User: The target is a bacterial methylated-DNA--[protein]-cysteine S-methyltransferase, possibly just one domain of it: MKSNFKTKVYKICSYIPKGKVATYGQLAKLAGKSKAARAVGVFMKNNPDAPIVPCHRVVASDGKLIGYSGVGGIAQKKKMLIDEGVSFKNNKVDLSRSQWIK

The starting binder is an antibody Fv: VH: QVQLVQSGAEVKKPGASVKVSCKASGYINKSYNINWMRQAPGQGLEWMGWISLKNGKTTYADKFQGRVTFTLDTSISTAYMELSRLRSDDTAVYYCARQSIYSNAMDYWGQGTLVTVSS VL: DVVMTQSPLSLPVTLGQPASISCRSSQSLLDLDIMSDLHWYLQKPGQSPQLLIYLARKRFSGVPDRFSGSGSGTDFTLKISRVEAEDVGVYYCMQTRQTPLTFGQGTKLEIK

The two are predicted to dock like this:
């Protein structure tokens, strides 16, 4: 089943484990366009199928929570990640502990 | 909440056609395909094909190519499967299922429609 | 066509004991070098199939955490850590890597 870049990004996002996060750049690279992190950000903002596509598990390269288009915004995104066991340090996701490995 | 409700059981003679409906309630969008499967009595599951909710394009398993047609009536949120030139070995429970084009998973299935083909 | 082979085909289990079901594909189901297009379903007696695990390891919403999936490429396992009476039925693996989509033969789980 062939798919375009956007569909690949959403599929990879659906694979991110509970308790882990990925960065926008990480998803772009895995989907075959390593320089397209900004496009991935738009795809996460326009997520068509939560909760199947867990866009709340996607964060900036430094672990910062950029946004969440679901009900409750960034505060809800942070709550969801904490409930799933994601580690935070200095109000950012602690990527050394919680980043999903490729 | 998503629910797929199929039409009732049918009894057909060899050579006839059957048309099974699959009505979705809840959220339906272009990010899904409607798949059709069948299960003969005491047997496993067999994929028959799908129809895209994005553009209405169909893919049929080769075994059914030329005998099966999938259609949509989006005004009533209903997909249809029509199987023609029925034979006794088409006796089965027919299922529809929603498939996410992102995860590829078939997450919700209809309750099944028994089609019995007997002379 | 991708052939899906399950074992065992019949699985009697004592309540509260673990169960393990194997599924092998004749071709790799790996996508993007990280995901496998392999899904697990349970068909309880008299019911339609219901999704348990997708993409080899992802638990579907509402599925108890005693169910887990593992494996990649061509070899996959579904595990039930402690079998309950409601787990009785036929388990199917299914691949969605390429058409035609294909199922394993089914594994009938029974309480002995």
């Amino acid at each position: 089943m062939k798919s375009n870049f956007k569909t690949k990004v959403y599929k990879i996002c659906s694979y991110i484990p509970k308790g882990k996060v990925a960065t926008y750049g990480q998803l772009a690279k895995l989907a075959g366009k390593s320089k397209a992190a900004r496009a991935v950000g738009v795809f996460m903002k326009n997520n068509p199928d939560a909760p199947i596509v867990p866009c709340h598990r996607v964060v900036a390269s430094d672990g910062k929570l950029i946004g969440y288009s679901g009900v409750g915004g960034i505060a809800q995104k942070k709550k969801m990640l904490i409930d799933e066991g994601v580690s935070f340090k200095n109000n950012k996701v602690d990527l050394s502990r919680s980043q999903w490995i490729k | 909440q998503v629910q797929l409700v199929q039409s009732g059981a049918e009894v057909k003679k060899p050579g006839a056609s059957v048309k099974v409906s699959c009505k979705a309630s809840g959220y339906i969008n272009k990010s899904y395909n409607i798949n059709w499967m069948r299960q003969a009595p005491g047997q496993g599951l067999e994929w028959m094909g799908w129809i895209s909710l994005k553009n209405g394009k169909t893919t049929y398993a080769d075994k059914f190519q030329g005998r099966v047609t999938f259609t949509l009536d989006t005004s009533i949120s209903t997909a249809y499967m029509e199987l023609s030139r029925l034979r006794s070995d088409d006796t089965a429970v027919y299922y529809c299922a929603r498939q996410s084009i992102y995860s590829n998973a078939m997450d919700y299935w209809g309750q099944g429609t028994l089609v019995t083909v007997s002379s | 066509d991708v052939v899906m082979t399950q074992s065992p085909l019949s699985l009697p289990v004592t309540l509260g004991q673990p169960a393990s079901i194997s599924c092998r594909s004749s071709q790799s189901l790996l996508d993007l070098d990280i995901m496998s297009d392999l899904h697990w379903y349970l068909q309880k007696p008299g019911q339609s199939p219901q999704l348990l695990i997708y993409l080899a390891r992802k638990r579907f919403s509402g599925v108890p955490d005693r169910f887990s999936g593992s494996g990649s490429g061509t070899d996959f396992t579904l595990k039930i850590s402690r079998v309950e009476a409601e787990d009785v039925g036929v388990y199917y693996c299914m691949q969605t890597r390429q058409t035609p989509l294909t199922f394993g033969q089914g594994t009938k789980l029974e309480i002995k």

Where do they meet?

Reply: The site centres on a target helix bearing T7, K8, Y10, K11, I12, S14 and Y15. Around it lie L30, also helical, and the loop residues I16, P17, P48, D49, I52, V53, R57 and W100. All structures and binding effects here are computed, not measured.

Binder residues carry H: for the heavy chain or L: for the light chain, and target residues have no prefix. Numbering runs sequentially along each chain rather than following an antibody scheme. Each step is compared with the parent, the best design up to that point.

User: What does L:I34G do?

Reply: Computed binding goes down sharply. In the parent, this CDR-L1 isoleucine rests against I12, L30 and W100, while its backbone hydrogen-bonds to Y15. With glycine, the complex has no reliable predicted arrangement, so new contacts cannot be described. Removing the side chain probably uncovers a hydrophobic patch and loosens the loop. The parent stays.

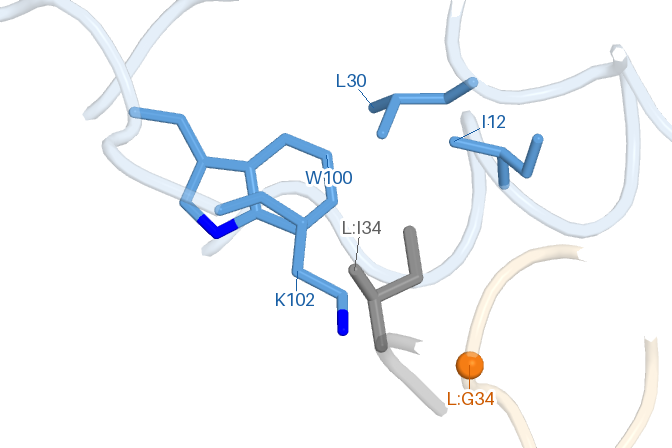
L:I34G is shown with the old side chain in gray, the new residue in orange and target residues I12, L30, W100 and K102 in blue. Throughout, dashed lines are the polar contacts of just the one model drawn; some don't hold up in repeat predictions, and the text doesn't count them.

User: How about L:R57S?

Reply: It is predicted to be tolerated, with essentially no change. The CDR-L2 arginine hydrogen-bonds to the backbone and side chain of Y15 and lies against Y15 and P17. Serine only grazes Y15, but neighbouring L:K58 picks up a hydrogen bond to the Y15 backbone, which may compensate. The substitution is not carried forward.

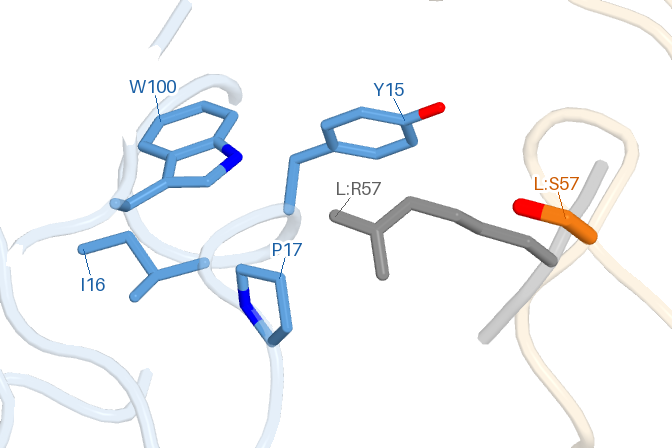
L:R57S is shown beside target residues Y15, I16, P17 and W100.

User: What happens with H:S103N?

Reply: The modelled interface improves, and this variant becomes the parent. The CDR-H3 serine makes only glancing contact with S14 and I52, and asparagine merely brushes S14. These contacts do not explain the gain.

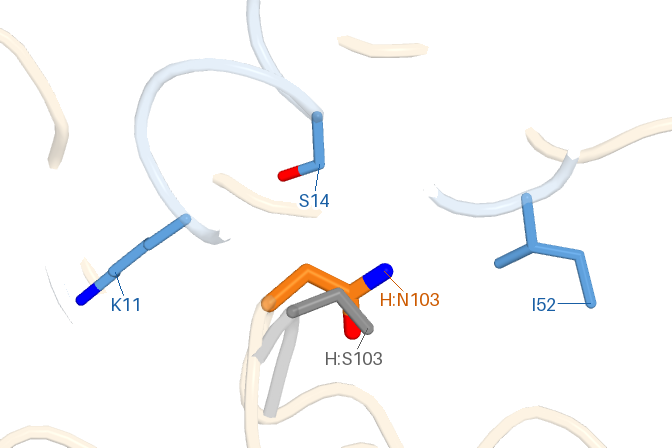
H:S103N appears with target residues K11, S14 and I52.

User: And L:K58Y?

Reply: This is predicted to weaken binding, so lysine stays. In CDR-L2, the lysine leans on Y15 and hydrogen-bonds to the I16 backbone, although it sits near the target's positively charged R57. Tyrosine avoids that like-charge pairing, bonds to the Y15 backbone and contacts P17.

Elsewhere, L:I34 gains contact with Y15, but L:M35 loses K11 and I12, and H:W50 loses M1. Those losses may outweigh any relief from repulsion.

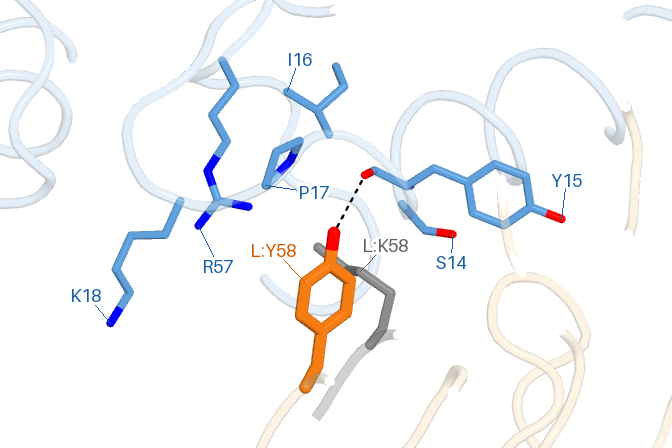
L:K58Y is drawn among target residues S14, Y15, I16, P17 and R57.

User: What is the effect of H:Y102N?

Reply: It is predicted to be severely damaging and is dropped. The CDR-H3 tyrosine spans T7 and Y10 on the helix and P48 and V53 in the adjacent loop. Asparagine keeps only the Y10 contact. A short polar amide apparently cannot cover the surface that the aromatic ring does.

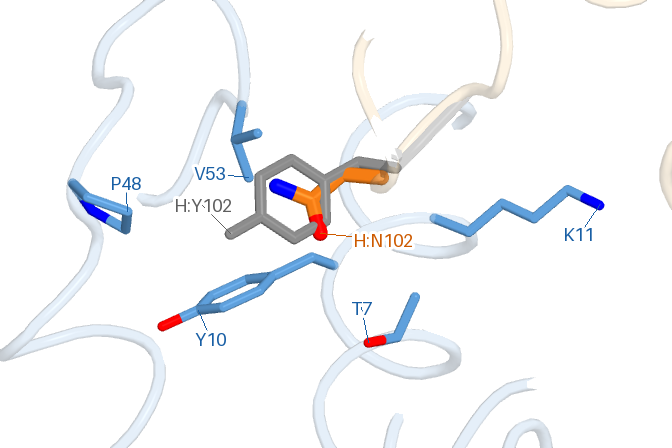
H:Y102N is shown with target residues T7, Y10, P48 and V53.

User: What about H:Y102L at the same position?

Reply: Computed binding again goes down steeply, and the parent keeps tyrosine. Leucine likewise reaches Y10 but gives up T7, P48 and V53. Since a polar and a nonpolar replacement lose the same contacts, hydrophobicity alone seems insufficient. The length and flat shape of tyrosine probably let it bridge helix and loop.

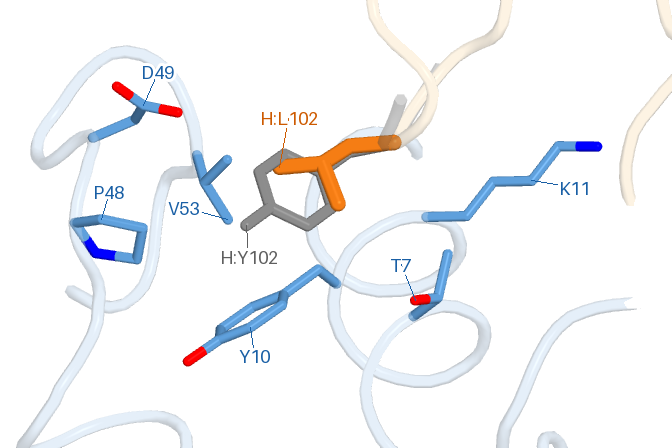
H:Y102L appears beside target residues T7, Y10, P48, D49 and V53.

User: How does L:D31R fare?

Reply: The modelled interface deteriorates badly, so aspartate stays. This CDR-L1 residue forms a salt bridge with K11, as does L:D37. The arginine variant cannot be placed on the target with confidence. A likely reason is that the substitution puts a larger, positive side chain next to a lysine, turning attraction into repulsion.

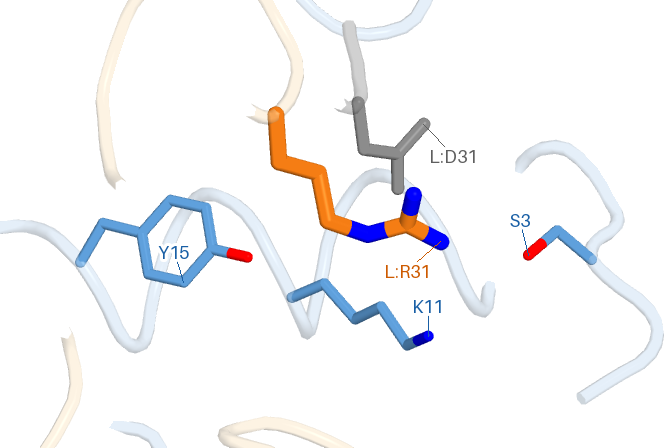
L:D31R is drawn with target residues S3, K11 and Y15.

User: What does the step to L:L32D give?

Reply: It is predicted to weaken binding greatly and is set aside. The CDR-L1 leucine nestles against K8 and I12. Aspartate trades that packing for a salt bridge with K8, and H:Y102 also loses contact with P48. Lysine has a long hydrocarbon stem as well as a charged tip, and covering that stem together with I12 seems worth more here than pairing with the charge.

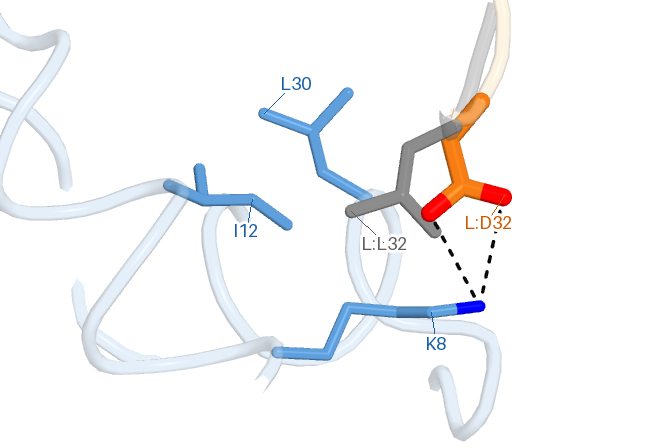
L:L32D is shown next to target residues K8, I12 and L30.

User: And L:L32W?

Reply: That is predicted to be highly damaging too, and leucine remains. No dependable pose emerges to compare with leucine's fit against K8 and I12. Tryptophan is hydrophobic but may be too bulky for the space. Together with the aspartate result, this suggests a preference for a medium-sized nonpolar side chain.

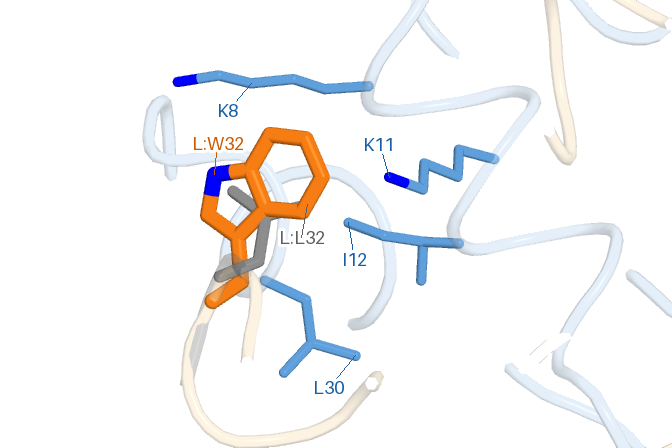
L:L32W appears with target residues K8, K11, I12 and L30.

User: What comes of H:S31Y?

Reply: Computed binding goes down by a wide margin, so the parent is unchanged. The CDR-H1 serine hardly reaches P48, whereas tyrosine settles against it. Aromatic rings often pair well with proline, so this contact does not account for the loss. Added contact does not by itself make a better design.

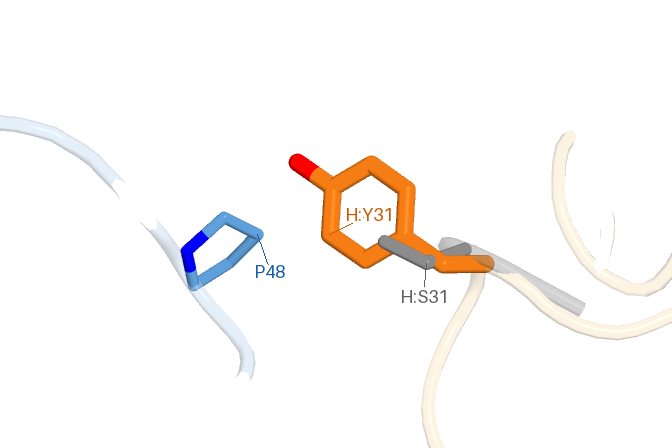
H:S31Y is drawn beside target residue P48.

User: What about its neighbour, with H:Y32N?

Reply: The modelled interface deteriorates, and tyrosine is retained. Its hydrogen bond to D49 disappears, and the shorter asparagine finds no lasting contact with the target. H:Y27 also loses its bond to the P48 backbone, while H:Y102 loses T7 and gains D49. A like-charge approach between L:R97 and K11 goes away, evidently without making up the difference. The tyrosine may help position the surrounding heavy-chain loops in this parent.

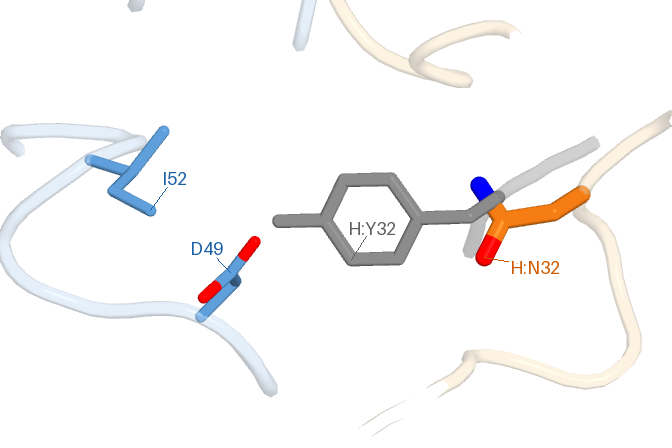
H:Y32N is shown with target residues D49 and I52.

User: How does L:M35I compare?

Reply: It is predicted to be advantageous and joins H:S103N in the new parent. Isoleucine at this CDR-L1 position touches K11, I12 and Y15, just as methionine does. Nearby, L:L32 gains contact with K11, L:I34 loses I12, and L:R97 no longer sits close to the like charge of K11. The branched, less flexible isoleucine may cover the same surface at a lower cost in side-chain freedom, though the surrounding shifts could also contribute.

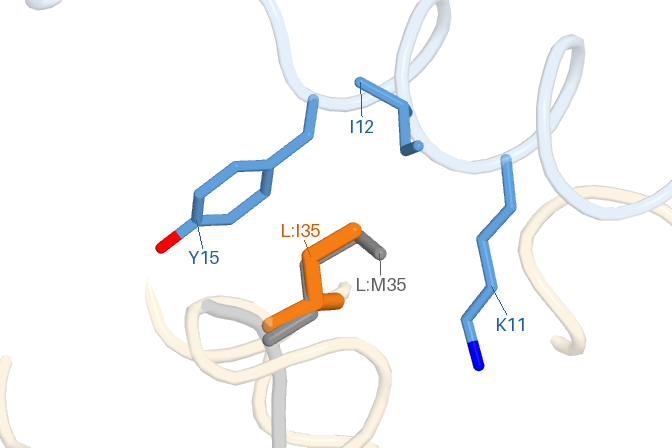
L:M35I appears against target residues K11, I12 and Y15.

User: What does H:N29S change?

Reply: Computed binding stays about level, and the substitution is not kept. The CDR-H1 asparagine skims P48, while serine skims D49, and H:Y102 loses its contact with V53. Neither side chain engages the target firmly in this setting, which may be why the exchange matters little.

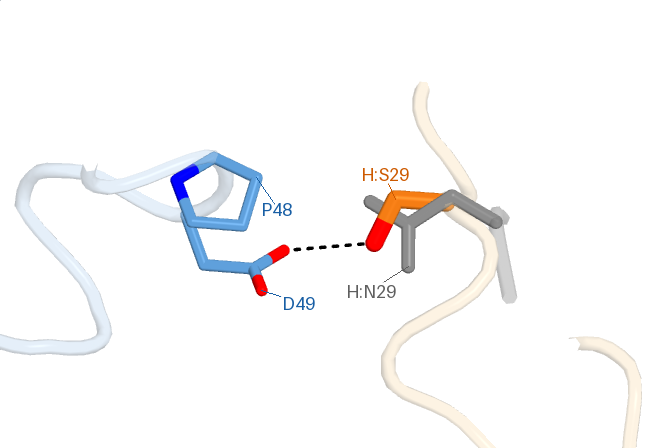
H:N29S is drawn near target residues P48 and D49.

User: What does L:I34G do in the current parent?

Reply: Once more, it is predicted to weaken binding drastically, so isoleucine stays. Here L:I34 no longer contacts I12, but it still meets L30 and W100 and keeps its backbone bond to Y15. Glycine again leaves the pose uncertain. The repeated result suggests that the I12 contact is not the main issue, and that covering L30 and W100 or restraining the loop matters more.

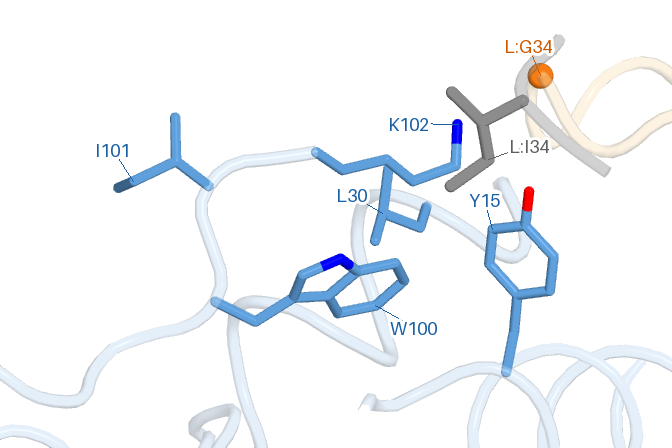
L:I34G is shown among target residues Y15, L30, W100, I101 and K102.

User: And H:S100H?

Reply: Computed binding goes up, making this variant the parent. The CDR-H3 serine has no persistent target contact, whereas histidine hydrogen-bonds to D49 and lies against D49 and I52. H:N29 and H:S31 also gain hydrogen bonds to D49, and H:Y27 gains contact with I52, while H:W50 loses M1. Histidine offers both a hydrogen-bond donor and a flat ring, which plausibly suits an acidic residue beside a hydrophobic one. It may also help CDR-H1 settle onto this target loop.

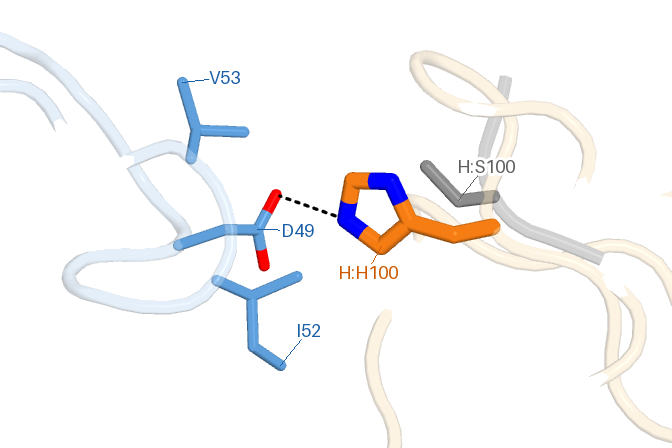
H:S100H appears with target residues D49, I52 and V53.

User: Which design ranks highest overall?

Reply: The variant carrying H:S100H/H:S103N/L:M35I does. Its computed binding is far better than that of the starting design, and its interface is predicted with confidence.

Its sequence is: VH: QVQLVQSGAEVKKPGASVKVSCKASGYINKSYNINWMRQAPGQGLEWMGWISLKNGKTTYADKFQGRVTFTLDTSISTAYMELSRLRSDDTAVYYCARQHIYNNAMDYWGQGTLVTVSS VL: DVVMTQSPLSLPVTLGQPASISCRSSQSLLDLDIISDLHWYLQKPGQSPQLLIYLARKRFSGVPDRFSGSGSGTDFTLKISRVEAEDVGVYYCMQTRQTPLTFGQGTKLEIK

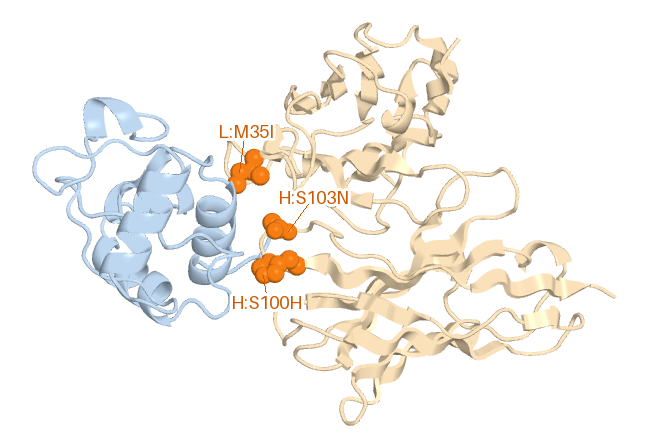
The whole complex is shown with the target in pale blue, the binder in pale orange and the side chains of H:S100H/H:S103N/L:M35I as orange spheres.

User: What does this target want from a binder?

Reply: Along the helix, the predictions favor aliphatic side chains in CDR-L1: leucine at L:32 against K8, K11 and I12, isoleucine at L:34 against Y15, L30 and W100, and isoleucine at L:35 against K11, I12 and Y15. Acidic L:D31 and L:D37 pair with K11, although L:D37 is never varied. Lysine is preferred to tyrosine at L:58, while L:57 tolerates serine.

On the heavy chain, they favor tyrosine at H:102 to bridge the helix and the neighbouring loop, and histidine at H:100 to meet D49 and I52, with polar CDR-H1 residues also bonding to D49. Asparagine is preferred to serine at H:103 for no clear structural reason. Tyrosine outranks asparagine at H:32, though its bond to D49 is not among the top design's contacts.

The changes predicted to cost most, and so the ones to avoid, are glycine at L:34, arginine at L:31 facing K11, aspartate or tryptophan at L:32, smaller nonaromatic residues at H:102, and tyrosine at H:31.